User: What surface of the target, a bacterial 4-vinyl reductase, does this minibinder cover?

Target: MLRTMNKWLTEPQVLGQYMLRVFNSVENPERFFPLRQKLGLMEVEAGRWYPQTTLLKFFGSVLKTDGEDILFHMGLQLIAGTAFPPNVVTFQEAISSMDLGYTIAHRYQVGAMFGLRASGEMQLDIIAANPYPCPYDWGILQGIMKNWAPAARLSHDFSQGCRLDGETACHYHLIF

Starting binder: MTLKEKLVKRFGGGFEDFVELVKDNLDKLPKDKAEALEKKLELAANEKKLSNEEIKEVIREFYKILDEYERKVKEEKQ

The two are predicted to dock like this:
């Protein structure tokens, strides 16, 4: 689906400000300087657009070299550094607010970062079909849960496939 | 509070970046589109009339207009 939607569009792009927030989502951002230099990303400007594939290459290299735990931490830190409106009260409202920031940060892409569907009164089903690495999304979802649904339990349902295994989406359940 | 501050308070910190993109690129929009965009942002900030989904469409339309401008500029250089 995503590939078909993009064949007549300009390649998906990401705003430099988002890239900079990703790069700084660790305590020691200079650890990424050699990789950023290799990818031509040392002089990223906040108001400029960059090919999303370059950010995906950055994430892929970090995953390969440093593993999943750093991507998870980066997702947690991205949420911790995000200014949410003070009237956000629920997990769903926080996801909607984050998705507005996601919309600002991306162009030529299709869809939201996360799809949500209620499954009864006590469960949300979450689908992630975006191109970012699964451990990074896991950190984001945990960060949001920590702040807006701290008594809930979040699980990754591998039985429906996982983007790390080459599938198109990851599936999660949030149980209140 | 300024328009920017109201939008950031309502929609979150990412909206600061969006407002700056608008300011830096407003002259690239057709006049009627620029006026419509500014009016929608004022409504969103002051009267709270736009939902998150509606403001997403405002963002997407702005980016579409900028893409059209950028493509025309490239074609004129060829």

Reply: It covers a hydrophobic patch around target L100 and I104, bordered by charged D99 and R107, mainly using its second and fourth helices. Every structure and binding outcome here is computed, not measured. Each mutant is compared with the reference, the best design so far.

User: Binder L21 rests against target L15 and G47. What is the net effect of L21N?

Reply: A large net loss in predicted binding. Asparagine only grazes target W49, and is probably too polar to replace leucine's packing.

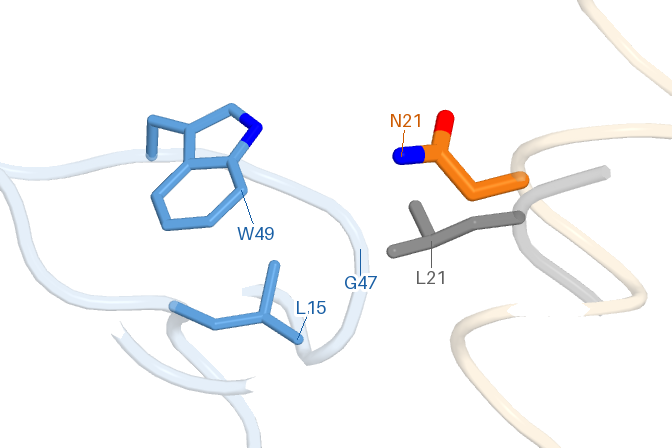
L21N, with the old side chain gray, the new one orange, and target L15, G47 and W49 blue. The close-ups each come from a single predicted structure, whose polar contacts are dashed; the text goes by what most predictions agree on, which may be fewer bonds.

User: Binder F11 touches target L100, and G13 shares a backbone hydrogen bond with target A83. How does F11Y with G13P change binding?

Reply: It leaves predicted binding about as is. Tyrosine still meets target L100, while proline, lacking an amide hydrogen, trades the bond for packing against target T82 and A83. The binder shifts, and gains may offset losses. Neither mutation is kept.

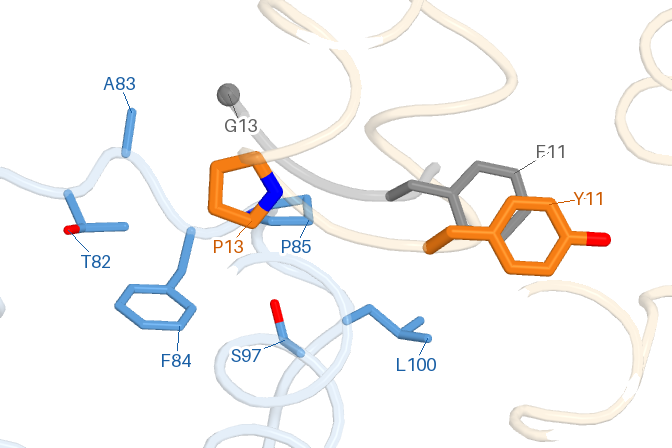
G13P and F11Y near target T82, A83 and L100.

User: Binder N52 hydrogen-bonds to target S96, while K56 pairs with target D99 and touches L100 and T103. Does N52I with K56L improve affinity?

Reply: No, predicted affinity drops sharply. Leucine still meets target L100 and T103, but isoleucine finds no lasting partner. Losing the hydrogen bond, the salt bridge or both is the likely cost.

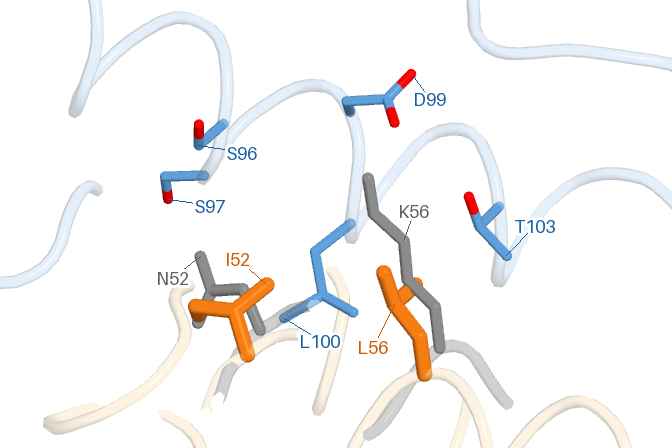
K56L and N52I near target S96, D99, L100 and T103.

User: Binder F18 touches target I104, and E70 forms a salt bridge with target R107. Is binding increased, decreased or unchanged by F18Y with E70Q?

Reply: Greatly decreased, in the prediction. Tyrosine keeps the contact, but neutral glutamine loses the bridge. That loss could be responsible, as could a hydroxyl at the hydrophobic patch.

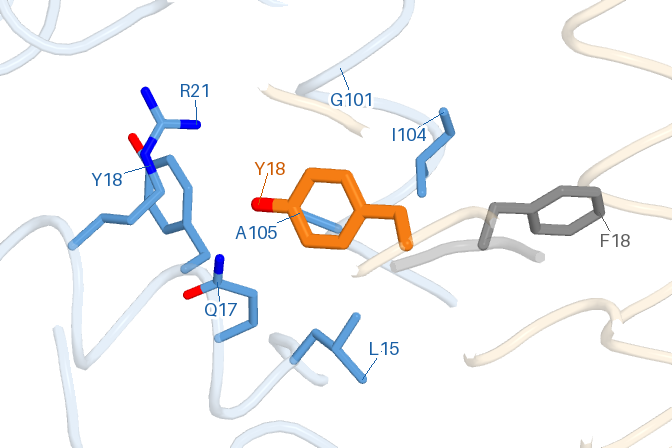
F18Y near target Q17, Y18 and I104.

User: Binder D67 hydrogen-bonds to target Y108, beside binder E70's salt bridge. What is the net effect of D67Y with E70P?

Reply: A large predicted loss, with no reliable placement of the binder. Both acidic groups disappear and proline may distort the fourth helix, but these effects cannot be separated.

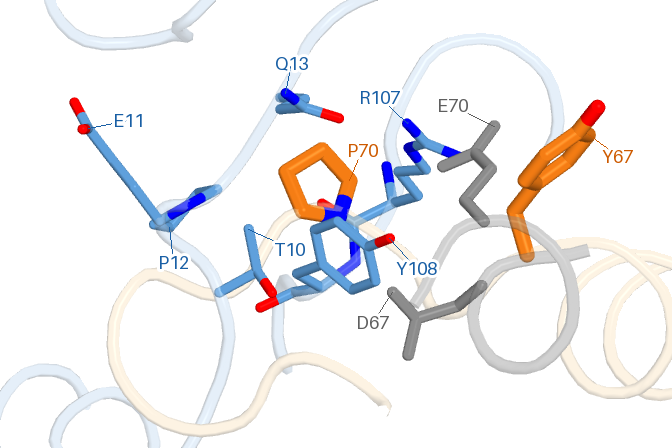
D67Y and E70P laid onto the reference pose, near target R107 and Y108.

User: Binder Y63 lies against target W49 and I104 and hydrogen-bonds to the latter's backbone; binder L43 has no stable target contact. What does L43I with Y63Q do?

Reply: It badly erodes predicted binding. Isoleucine also lacks a partner. Glutamine bonds to the backbone of target T103, I104 and H106, which may not repay the lost aromatic packing, though L43I could contribute.

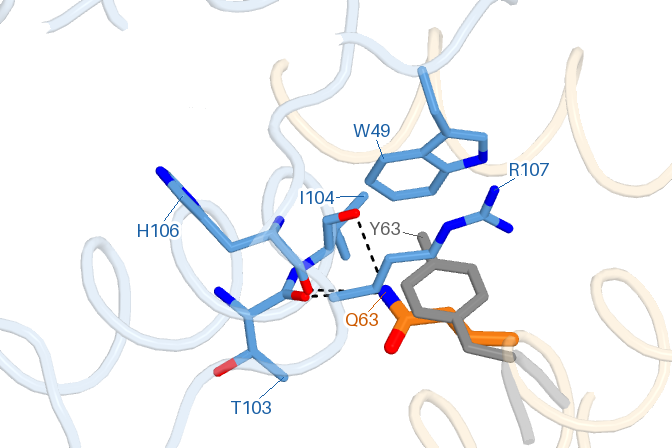
Y63Q near target W49, T103, I104 and H106.

User: Does Y63R alone, replacing that ring against target W49 and I104, improve affinity?

Reply: No, predicted affinity falls steeply, and no dependable bound arrangement emerges. Flexible, charged arginine probably substitutes poorly for the ring, especially near positive target R107.

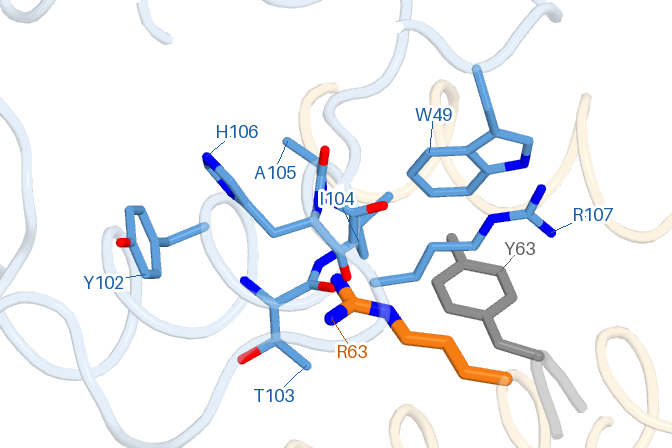
Y63R laid onto the reference pose, near target W49, I104 and R107.

User: Neither binder V19, in the second helix, nor K49, in a loop, consistently touches the target. How would you classify binding with V19L and K49G?

Reply: Increased, by prediction, so this mutant becomes the reference. Neither new residue holds the target. Elsewhere, binder D17 gains a salt bridge to target R21 and binder F15 loses packing. The contacts do not clearly explain the gain.

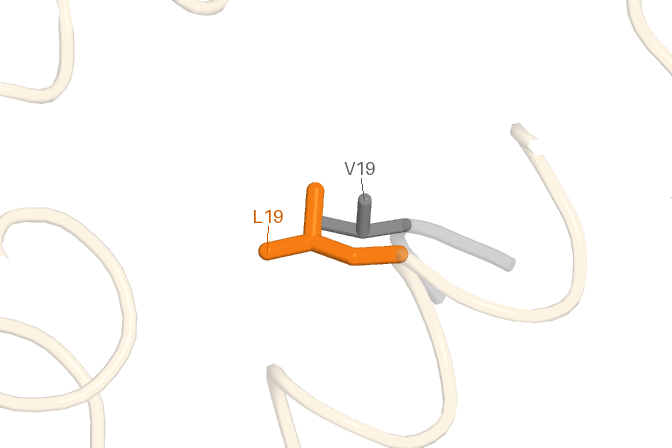
V19L, with no target residue close enough to draw.

User: In this reference, L21 still meets target L15 and G47, and D67 bonds to target Y108. What is the net effect of L21P with D67E?

Reply: A large net loss in modelled binding. Proline keeps leucine's partners and adds others, but may strain its helix. The longer glutamate touches target Y108 without the hydrogen bond, another possible cost.

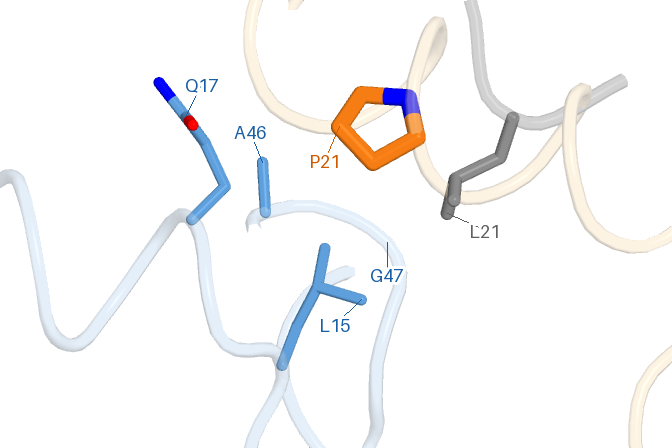
L21P near target L15, Q17, A46 and G47.

User: Binder F15 now only brushes target I104, while Y63 contacts target W49, I104 and R107. How does F15H with Y63F change binding?

Reply: It severely erodes predicted binding, leaving the binder's position uncertain. Phenylalanine lacks the hydroxyl that bonds to the target backbone, and histidine adds polarity near the hydrophobic patch; either may matter.

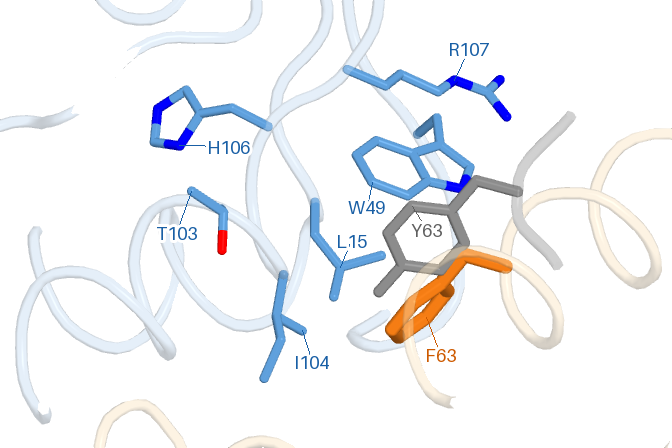
Y63F near target W49, I104 and R107.

User: Binder G12, in a loop, skims target A83 and P85. Does affinity improve with G12A plus Y63N, which removes the ring beside target W49 and I104?

Reply: No, expected affinity drops heavily. Alanine gains contacts with target F84 and S97, but asparagine retains only target R107. The missing ring is a plausible cause, though the loop may also need glycine.

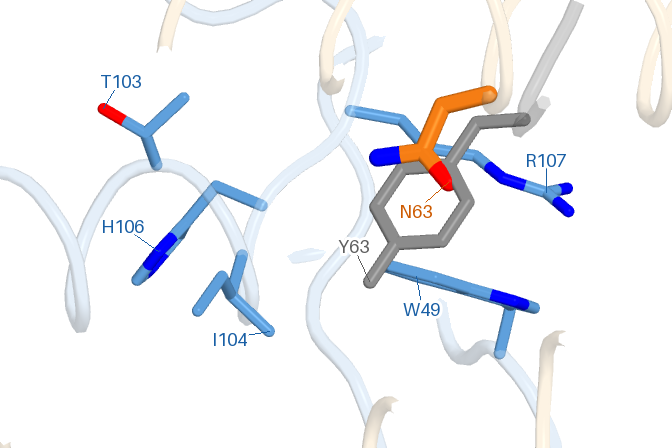
Y63N near target W49, I104 and R107.

User: Binder K9, in the first helix, leans on target P86. How would you classify binding with K9Y?

Reply: Essentially unchanged in the prediction, so the reference stays. Tyrosine meets the same proline, suggesting that either a ring or lysine's carbon chain serves here.

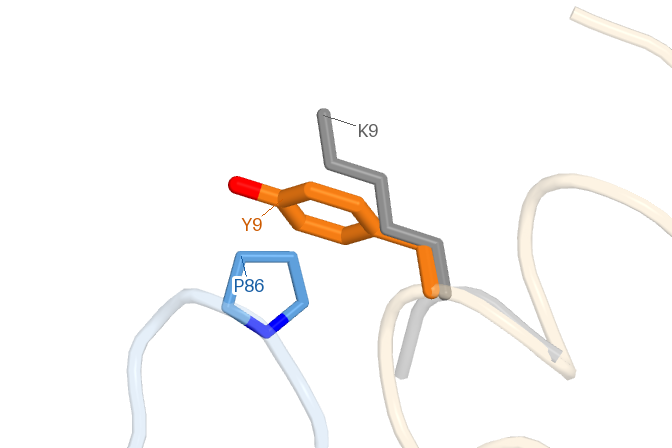
K9Y beside target P86.

User: Binder D17 touches target Q17 and pairs with target R21, while binder F18 meets target I104. What is the net effect of D17E with F18H?

Reply: A large predicted loss. Glutamate loses both partners, and histidine touches target L15 and I104. The longer acid may fit poorly, or the more polar ring may not suit these hydrophobic neighbours.

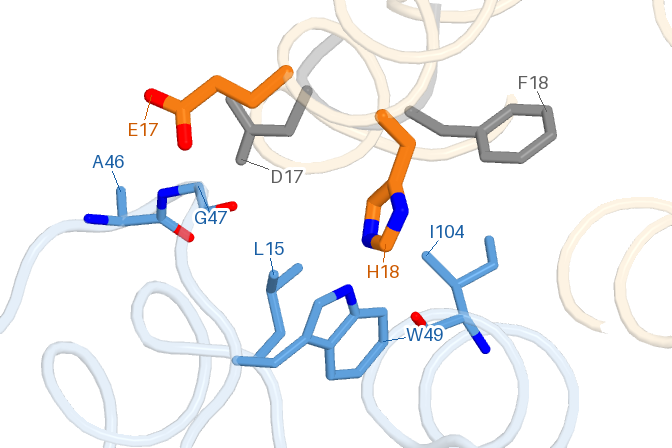
F18H and D17E near target L15 and I104, with the old binder laid onto the new pose.

User: What about D17E with Y63N, altering the binder's contacts with target Q17 and R21 and with target W49, I104 and R107?

Reply: It strongly erodes modelled binding. Glutamate hydrogen-bonds to target Q17. Asparagine reaches target W49 and R107 but neither packs against nor bonds to I104, so it may be too short. D17E could share the blame.

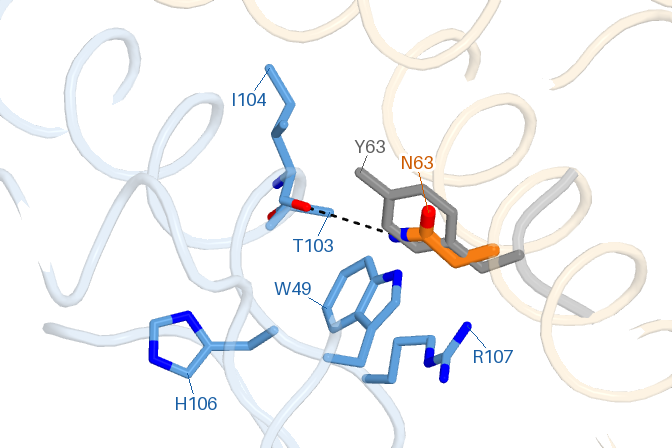
Y63N among target W49, T103, I104 and R107.

User: Binder G12 lightly contacts target A83 and P85, and Y63 bonds to target I104's backbone. Does G12N with Y63F improve affinity?

Reply: No, computed affinity is far lower. Asparagine bonds to target S97's backbone, while phenylalanine keeps the ring contacts without the hydrogen bond. The hydroxyl may therefore matter, although neither Y63F mutant isolates it.

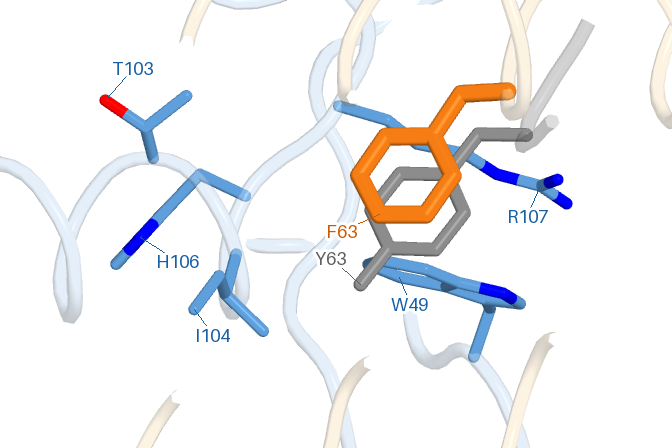
Y63F among target W49, I104, H106 and R107.

User: Binder G14, early in the second helix, scarcely reaches target R21 and I104. Is binding increased, decreased or unchanged by G14P?

Reply: Predicted binding is increased, and this mutant becomes the reference. Proline nestles against target T82 and G101, and binder D67 gains a salt bridge with target R107. Proline probably fills spare space and stiffens the helix's first turn, where it is usually well tolerated.

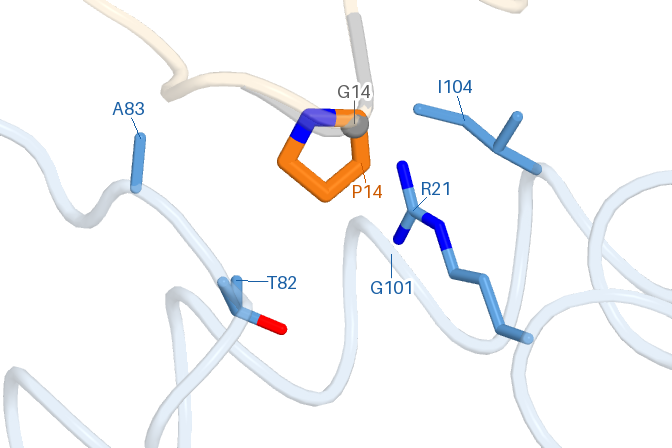
G14P near target R21, T82, G101 and I104.

User: Which design is best overall, and what does this target want?

Reply: The best predicted binder carries G14P, V19L and K49G: MTLKEKLVKRFGGPFEDFLELVKDNLDKLPKDKAEALEKKLELAANEKGLSNEEIKEVIREFYKILDEYERKVKEEKQ

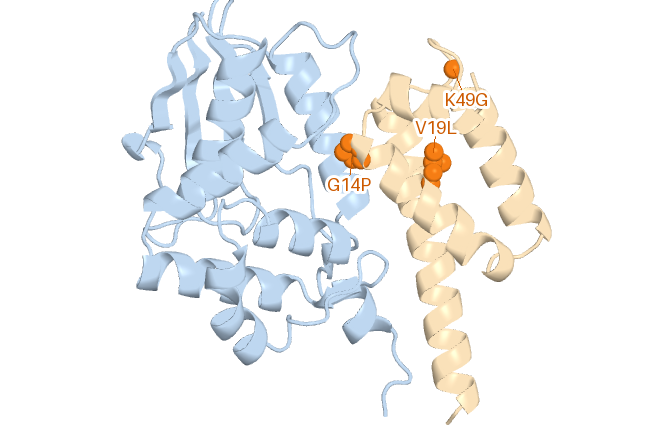
The final complex, with the target pale blue, the binder pale orange, and side chains that differ from the start as orange spheres.

The predictions favor hydrophobic cover over target L100 and I104, supplied by binder F11, F15, F18, I55 and I59. Single mutations give the clearest support for tyrosine at binder position 63, offering a ring and a hydrogen bond; leucine at 21, against target L15; and proline at 14, against target T82 and G101. Binder L19 and G49 are supported only as a pair.

Around the rim, the predictions favor keeping binder N52, K56, D67 and E70 as polar partners for target S96, D99, Y108 and R107 respectively, though that evidence comes from double mutants. They disfavor making this rim hydrophobic, replacing central packing residues with more polar ones, and placing proline deeper within the binding helices.